Scientist: The target is elongation factor P: MTRVFGTLCLAALAAAAPALADPGGRIDTLDRGEYTCERPGDATTSRGVPAPDQNFKVVNASAYVSNGKRGKYLRLGDQVTMTSGPLKPNRYEMKNGRYLRQLGPDGQPNGLRCVRER

The starting nanobody, numbered sequentially, is: QLQLVESGGGLVQPGGSLRLSCAASGFTFSSYVMAWVRQPHGKGLEYIATINEEGDYTYYSDSVKGRFTISRDNAKNTLYLQMNSLKPEDTAMYYCARLSFSGDRIFQYKGQGTQVTVSS

The predicted pose of the binder on its target:
Amino acid sequence: MTRVFGTLCLAALAAAAPALADPGGRIDTLDRGEYTCERPGDATTSRGVPAPDQNFKVVNASAYVSNGKRGKYLRLGDQVTMTSGPLKPNRYEMKNGRYLRQLGPDGQPNGLRCVRER
Amino acid sequence: QLQLVESGGGLVQPGGSLRLSCAASGFTFSSYVMAWVRQPHGKGLEYIATINEEGDYTYYSDSVKGRFTISRDNAKNTLYLQMNSLKPEDTAMYYCARLSFSGDRIFQYKGQGTQVTVSS
Repeated sequence: MTRVFGTLCLAALAAAAPALADPGGRIDTLDRGEYTCERPGDATTSRGVPAPDQNFKVVNASAYVSNGKRGKYLRLGDQVTMTSGPLKPNRYEMKNGRYLRQLGPDGQPNGLRCVRER
Repeated sequence: QLQLVESGGGLVQPGGSLRLSCAASGFTFSSYVMAWVRQPHGKGLEYIATINEEGDYTYYSDSVKGRFTISRDNAKNTLYLQMNSLKPEDTAMYYCARLSFSGDRIFQYKGQGTQVTVSS
């Protein structure tokens, strides 16, 4: 009766460990699509307050359009900065692949949130 | 011909400082986002600092934030990394990287690197 169990365990160690994971943050992109922004609703409504002047469309790895004007963005980990164009110098924290919350000058969320619908 | 040449590495004791430079040629330096990336021996690449084209937005990994400062001089086509309060875990090959964005993809061009060794 052959004992081959030890050999299989060694193969699992070759998982080229995602020691490639960068704990600091990576240069990355936003998914293309329309990001619709709003502020929290008041006590009399369950809906957010639209902020259409803050809406933007991501068109590729480095560019967005807002109200017909083009700008550049840079994503570094979960942080997104509008580095040129009409929304400069807006900063956002990405909560998931579709949901951004805007950061104020102090680096804290300021209540504005944007959601990619497509 | 596109070139990125890093310099300023060396052997330093813990708590010491080094200033890395990256001389760029063969492209319009001011048009590109630049980064410093390091690779400890036998490990993967780690992005540690990034600076936009104009130099007015910077990002640092948590491992170096507060100790390292990225800067650029677009008139001299040079990228810099000031490294203070160095630790043994900062020992790595340090690379200057140019980032290009095309379509939905990011492309990286990396120089030859400069070795930083922090040991007592």

Colleague: All structures and binding effects here are computed predictions, not experimental findings.

Scientist: Would valine in place of the binder's Ile106 make a stronger or a weaker candidate?

Colleague: Weaker, by prediction. Ile106 rests on the target's loop residues Ile27, Asp28 and Thr29. The mutant has no reliable pose, but valine, one carbon smaller, may fill that spot less well.

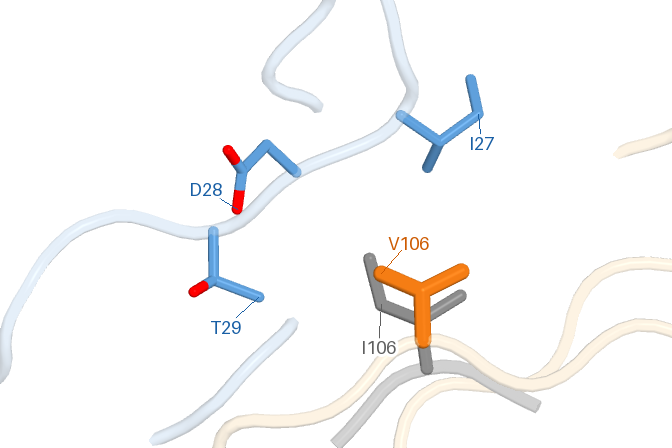
Valine replacing Ile106, overlaid on the earlier pose near target Ile27, Asp28 and Thr29, with the old side chain gray, the new orange and the target blue. Here and below, any dashes link polar atoms that lie close in one sampled model; the text counts only contacts that most of the models share.

Scientist: Tell me whether alanine in place of Tyr57, tyrosine in place of Phe101 and arginine in place of Asp104 affect binding.

Colleague: Predicted binding weakens greatly. Asp104 forms a salt bridge with target Arg32, which arginine would probably repel, though the three effects cannot be separated.

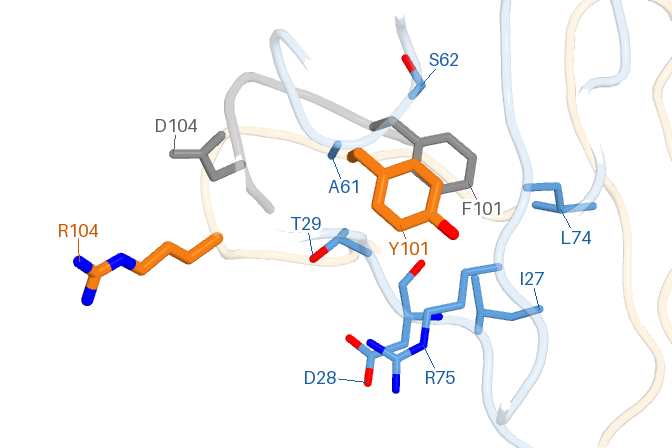
Arginine replacing Asp104 and tyrosine replacing Phe101, overlaid near target Thr29, Ala61 and Ser62.

Scientist: How does a mutant rank with tyrosine in place of Asn52, phenylalanine in place of Tyr59 and leucine in place of Gly103?

Colleague: Far below the baseline in predicted binding. Originally, Asn52 grazes target Thr83, Tyr59 lies against target Leu76, and Gly103 shares a backbone hydrogen bond with target Ala61. Without a dependable pose, the cause stays unclear.

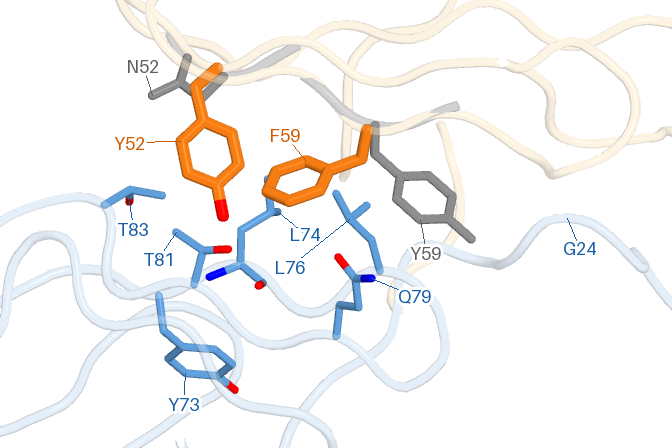
Phenylalanine replacing Tyr59 and tyrosine replacing Asn52, overlaid near target Leu76 and Thr83.

Scientist: Does tyrosine in place of Phe101, alone, tighten the grip?

Colleague: Seemingly not; the modelled grip loosens. Phe101 sits against target Ala61 and Ser62, where an added hydroxyl may be hard to accommodate.

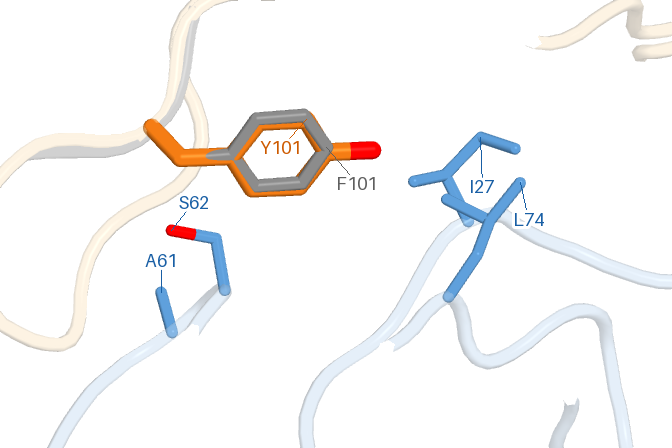
Tyrosine replacing Phe101, overlaid near target Ala61 and Ser62.

Scientist: Would isoleucine in place of Arg105 be stronger or weaker?

Colleague: Much weaker, the prediction says. Arg105 only brushes target Ala61, so its contacts don't explain the loss.

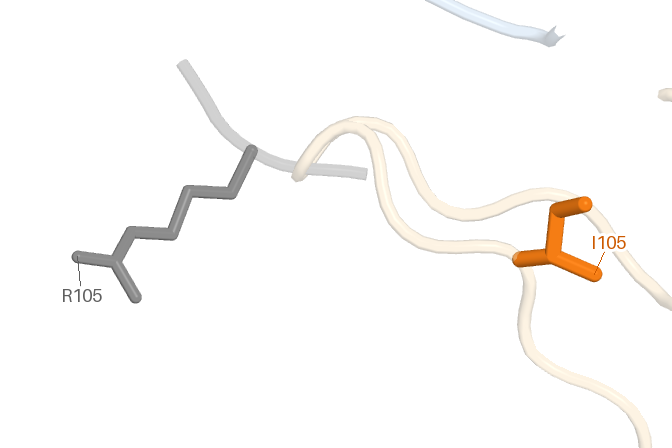
Isoleucine replacing Arg105, overlaid on the earlier pose, with no target residue close enough to draw.

Scientist: Does binding change with histidine in place of Tyr59, glutamate in place of Phe101 and valine in place of Ile106?

Colleague: It is predicted to weaken sharply. All three original side chains pack against the target. Valine is already unfavorable alone, and the two more polar replacements may compound that.

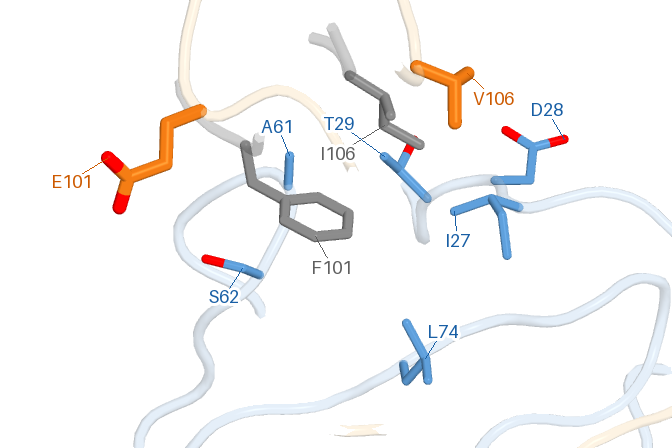
Valine replacing Ile106 and glutamate replacing Phe101, overlaid near target Ile27, Ala61 and Ser62.

Scientist: Where does glutamate in place of Phe101 rank by itself?

Colleague: Far below the baseline, as computed. Glutamate is costly to pull out of water and probably a poor substitute for a nonpolar ring against target Ala61 and Ser62.

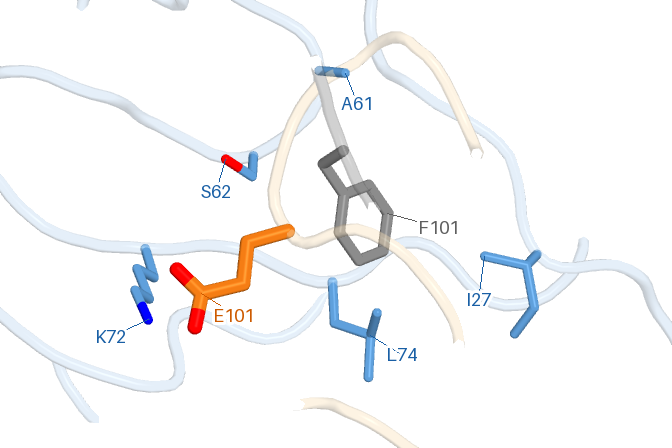
Glutamate replacing Phe101, overlaid near target Ala61, Ser62 and Leu74.

Scientist: Does the binder hold more tightly with lysine in place of Thr50?

Colleague: No, its expected hold is far looser. Thr50 touches target Ile27, a nonpolar neighbor that likely suits a long, charged side chain poorly.

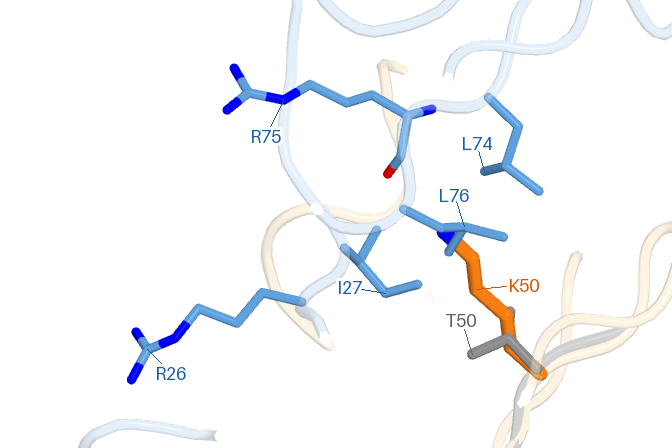
Lysine replacing Thr50, overlaid near target Ile27, Leu74 and Leu76.

Scientist: Would glutamine in place of Asn52, alanine in place of Gly103 and leucine in place of Ile106 strengthen or weaken the candidate?

Colleague: Weaken it greatly, by prediction. Leucine might disturb the fit on the target's Ile27 loop, but no trustworthy pose emerges and any of the three could contribute.

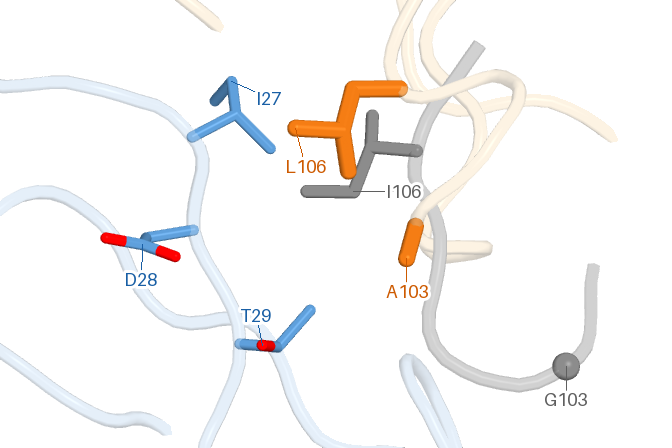
Leucine replacing Ile106 and alanine replacing Gly103, overlaid near target Ile27, Asp28 and Thr29.

Scientist: Tell me whether valine in place of Tyr57, tyrosine in place of Gly103 and serine in place of Phe107 affect binding.

Colleague: Computed binding falls steeply. Tyr57 and Gly103 touch the target, while Phe107 makes no lasting contact. Its ring might support the binder's own loop, but this mutant cannot establish that.

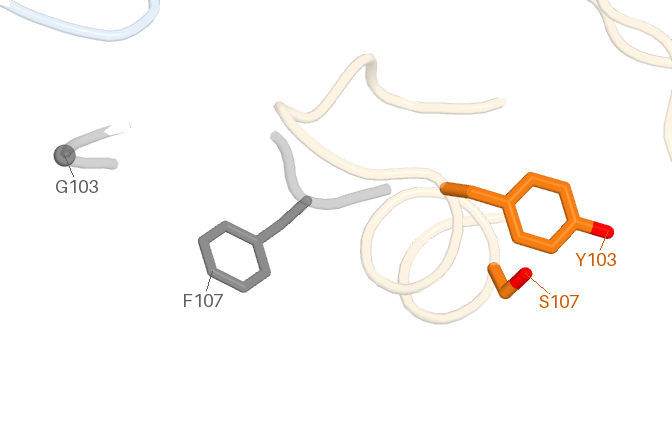
Tyrosine replacing Gly103 and serine replacing Phe107, overlaid on the earlier pose, with no target residue close enough to draw.

Scientist: How should aspartate in place of Val33 be ranked?

Colleague: Below the baseline in predicted binding. Val33 meets Leu74 on a target strand, and a carboxylate presumably spoils that hydrophobic pairing.

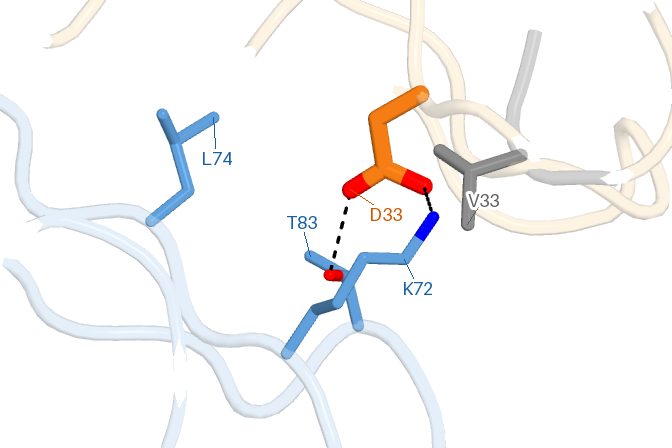
Aspartate replacing Val33, near target Lys72, Leu74 and Thr83.

Scientist: Is the grip tighter with glutamate in place of Asp56, glutamate in place of Phe101 and leucine in place of Ile106?

Colleague: No, it is modelled as far looser. Asp56 pairs with target Lys88, and glutamate keeps that charge. The Phe101 replacement, very damaging alone, could be explanation enough.

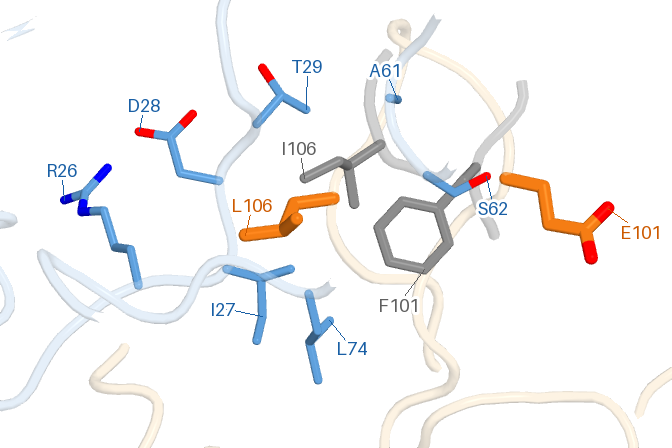
Leucine replacing Ile106 and glutamate replacing Phe101, overlaid near target Ile27, Ala61 and Ser62.

Scientist: Would tyrosine in place of Leu99 give a stronger or a weaker candidate?

Colleague: A much weaker one, as predicted. Leu99 nestles against target Ile27, where a bulky ring with a polar tip may not fit.

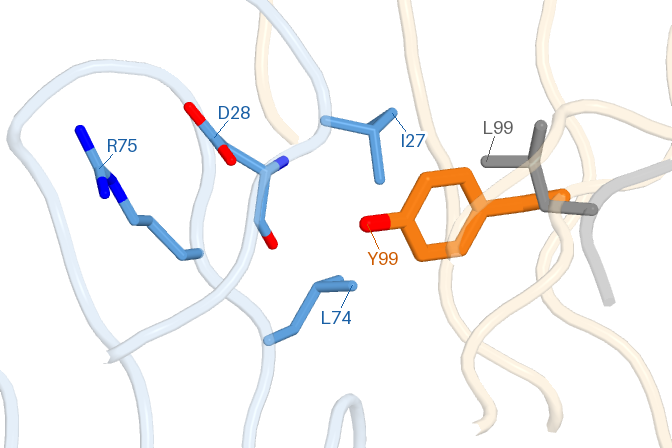
Tyrosine replacing Leu99, overlaid near target Ile27 and Leu74.

Scientist: Tell me whether valine in place of Tyr57, alone, affects binding.

Colleague: Predicted binding improves greatly, and this mutant becomes the baseline. Tyrosine covers target Thr81, Thr83, Lys88 and Pro89; valine keeps all but Thr81. The binder's Asn52 now settles against Thr83 and hydrogen-bonds to its backbone, suggesting that the smaller side chain allows a closer approach. The earlier mutant containing this valine presumably suffers from its accompanying replacements.

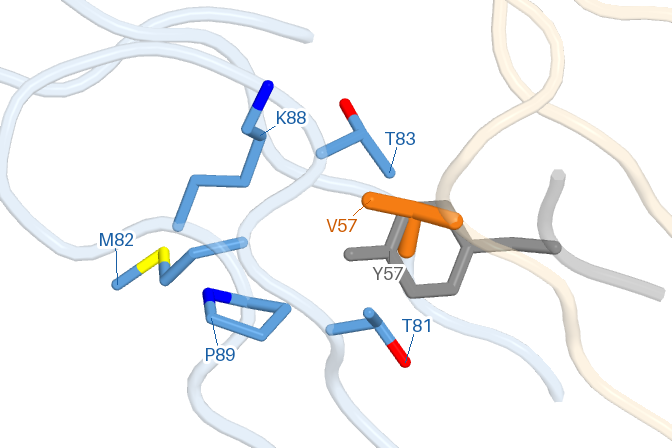
Valine replacing Tyr57, near target Thr81, Thr83, Lys88 and Pro89.

Scientist: How does asparagine in place of Asp104 rank against that baseline?

Colleague: Below it, by prediction. The salt bridge to target Arg32 disappears and the pose moves, leaving asparagine only skimming target Thr29, Arg32, Asn60 and Ala61. With the two side chains so similar in size, charge appears to be what matters.

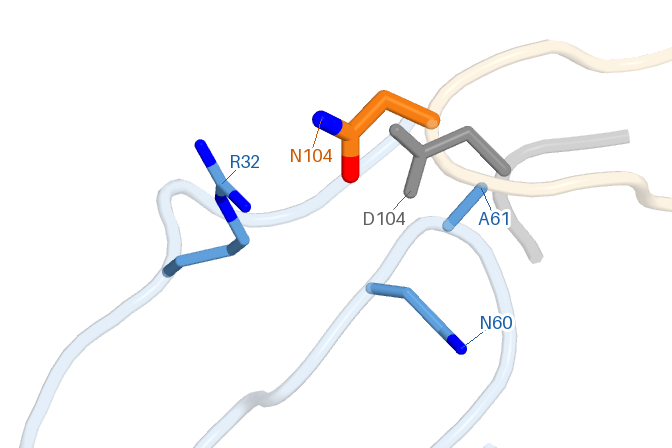
Asparagine replacing Asp104, near target Arg32, Asn60 and Ala61.

Scientist: Does leucine in place of Ile106, alone, give a tighter hold?

Colleague: Seemingly not; the computed hold loosens greatly. The binder shifts, and leucine reaches target Ile27 but loses Asp28 and Thr29. Leucine and isoleucine are isomers, so this loop seems sensitive to where the side chain branches.

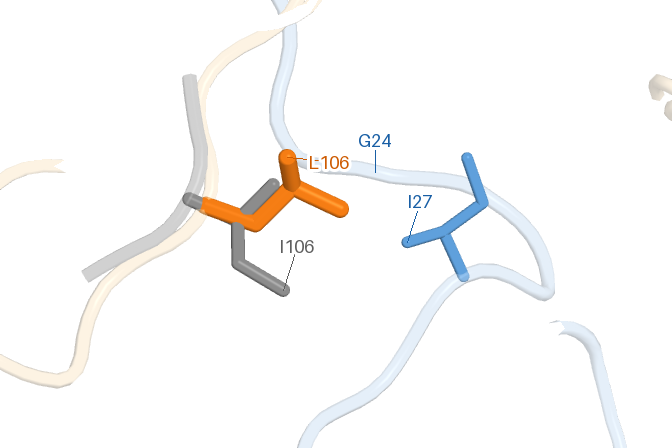
Leucine replacing Ile106, with the old binder overlaid on the new pose near target Gly24 and Ile27.

Scientist: Would leucine in place of Thr50, methionine in place of Tyr59 and tyrosine in place of Gly103 be stronger or weaker?

Colleague: Far stronger, by prediction, so all three join Val57 in the baseline. In the previous baseline, Thr50 touches target Leu74; leucine spans Ile27, Leu74 and Leu76. Tyr59 meets target Leu76 and Gln79; flexible methionine adds Leu74, Val80 and Thr81. Tyr103 keeps glycine's backbone bond to target Ala61.

Elsewhere, binder Val33 regains target Leu74, and binder Tyr60 and Lys65 form hydrogen bonds with target Gln79. Binder Tyr47 loses target Leu76, and Val57 loses target Pro89. Fuller coverage of the hydrophobic strands plausibly explains the gain, though no single replacement can take the credit.

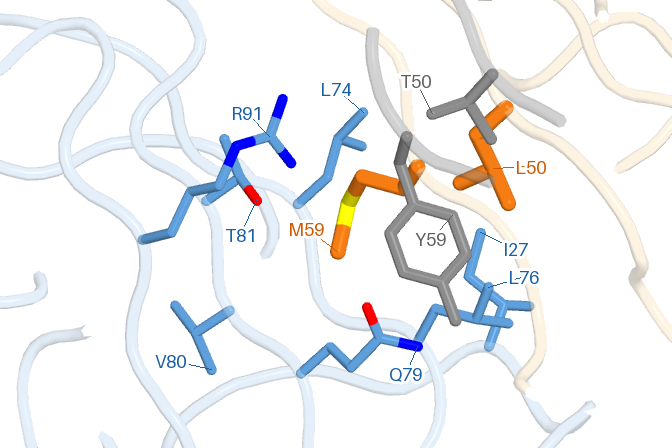
Methionine replacing Tyr59 and leucine replacing Thr50, near target Ile27, Leu74, Leu76 and Gln79.

Scientist: Does binding change with tyrosine in place of Met59, serine in place of Asp104 and alanine in place of Ile106?

Colleague: It is expected to weaken severely. No reliable pose emerges, but the mutant gives up methionine's fit on the strands, the charge facing target Arg32 and most of the bulk against the target's Ile27 loop. Each may contribute.

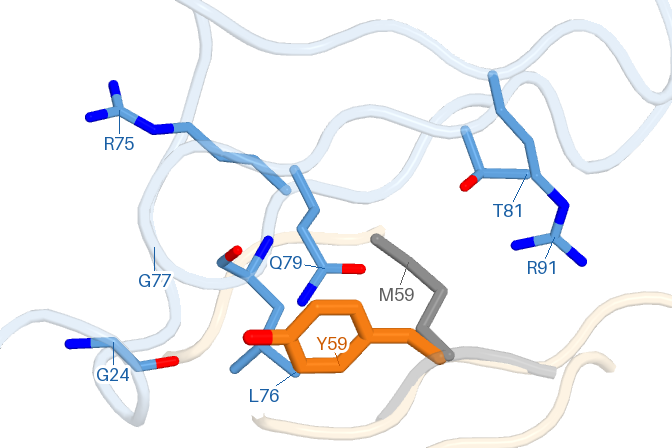
Tyrosine replacing Met59, overlaid near target Leu76, Gln79 and Thr81.

Scientist: How does a mutant rank with serine in place of Asp56, leucine in place of Phe101 and aspartate in place of Ile106?

Colleague: Far below the baseline in modelled binding. Serine trades the salt bridge with target Lys88 for a hydrogen bond, and neither Leu101 nor Asp106 keeps a stable contact. The pose shifts, and the binder also loses Asn52's packing on Thr83, Tyr103's bond to Ala61 and Asp104's bridge to Arg32. Losing hydrophobic anchors may unseat their neighbors too.

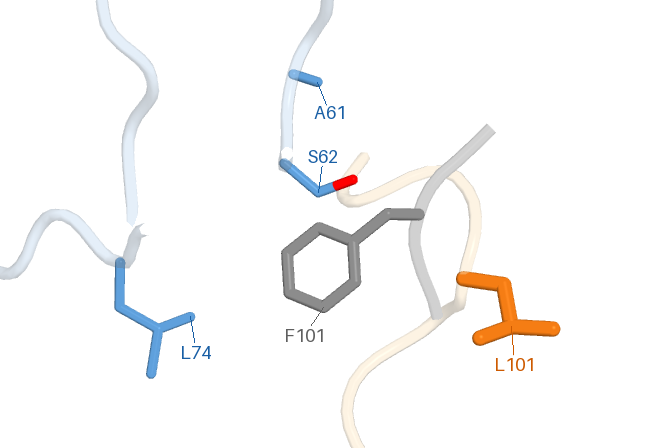
Leucine replacing Phe101, near target Ala61, Ser62 and Leu74.

Scientist: Which design is best overall?

Colleague: The one carrying Leu50, Val57, Met59 and Tyr103, predicted to bind far better than the start: QLQLVESGGGLVQPGGSLRLSCAASGFTFSSYVMAWVRQPHGKGLEYIALINEEGDVTMYSDSVKGRFTISRDNAKNTLYLQMNSLKPEDTAMYYCARLSFSYDRIFQYKGQGTQVTVSS

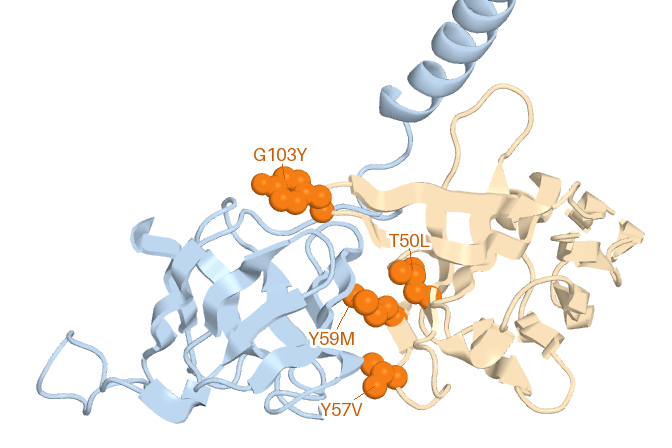
The final complex, with the target pale blue, the binder pale orange and side chains that differ from the start as orange spheres.

Scientist: What does this target want from a binder?

Colleague: The predictions favor well-fitted nonpolar side chains over target Ile27, Leu74 and Leu76, supplied by binder Val33, Leu50, Met59 and Leu99. They favor isoleucine at 106 on the target's Ile27 loop, phenylalanine at 101 against target Ala61 and Ser62, and compact valine at 57, with Asn52 bonding to target Thr83. Position 103 bonds through its backbone, as either glycine or tyrosine.

Around that core, the binder's acidic residues meet the target's basic ones: Asp104 with Arg32, Glu53 with Lys72, and Glu54 and Asp56 with Lys88, although only Asp104 is tested alone. The predictions argue against aspartate at 33, lysine at 50, tyrosine at 99, more polar side chains at 101, neutralizing Asp104, and shortening or rebranching Ile106. They also favor keeping Arg105 over isoleucine, despite its faint contact.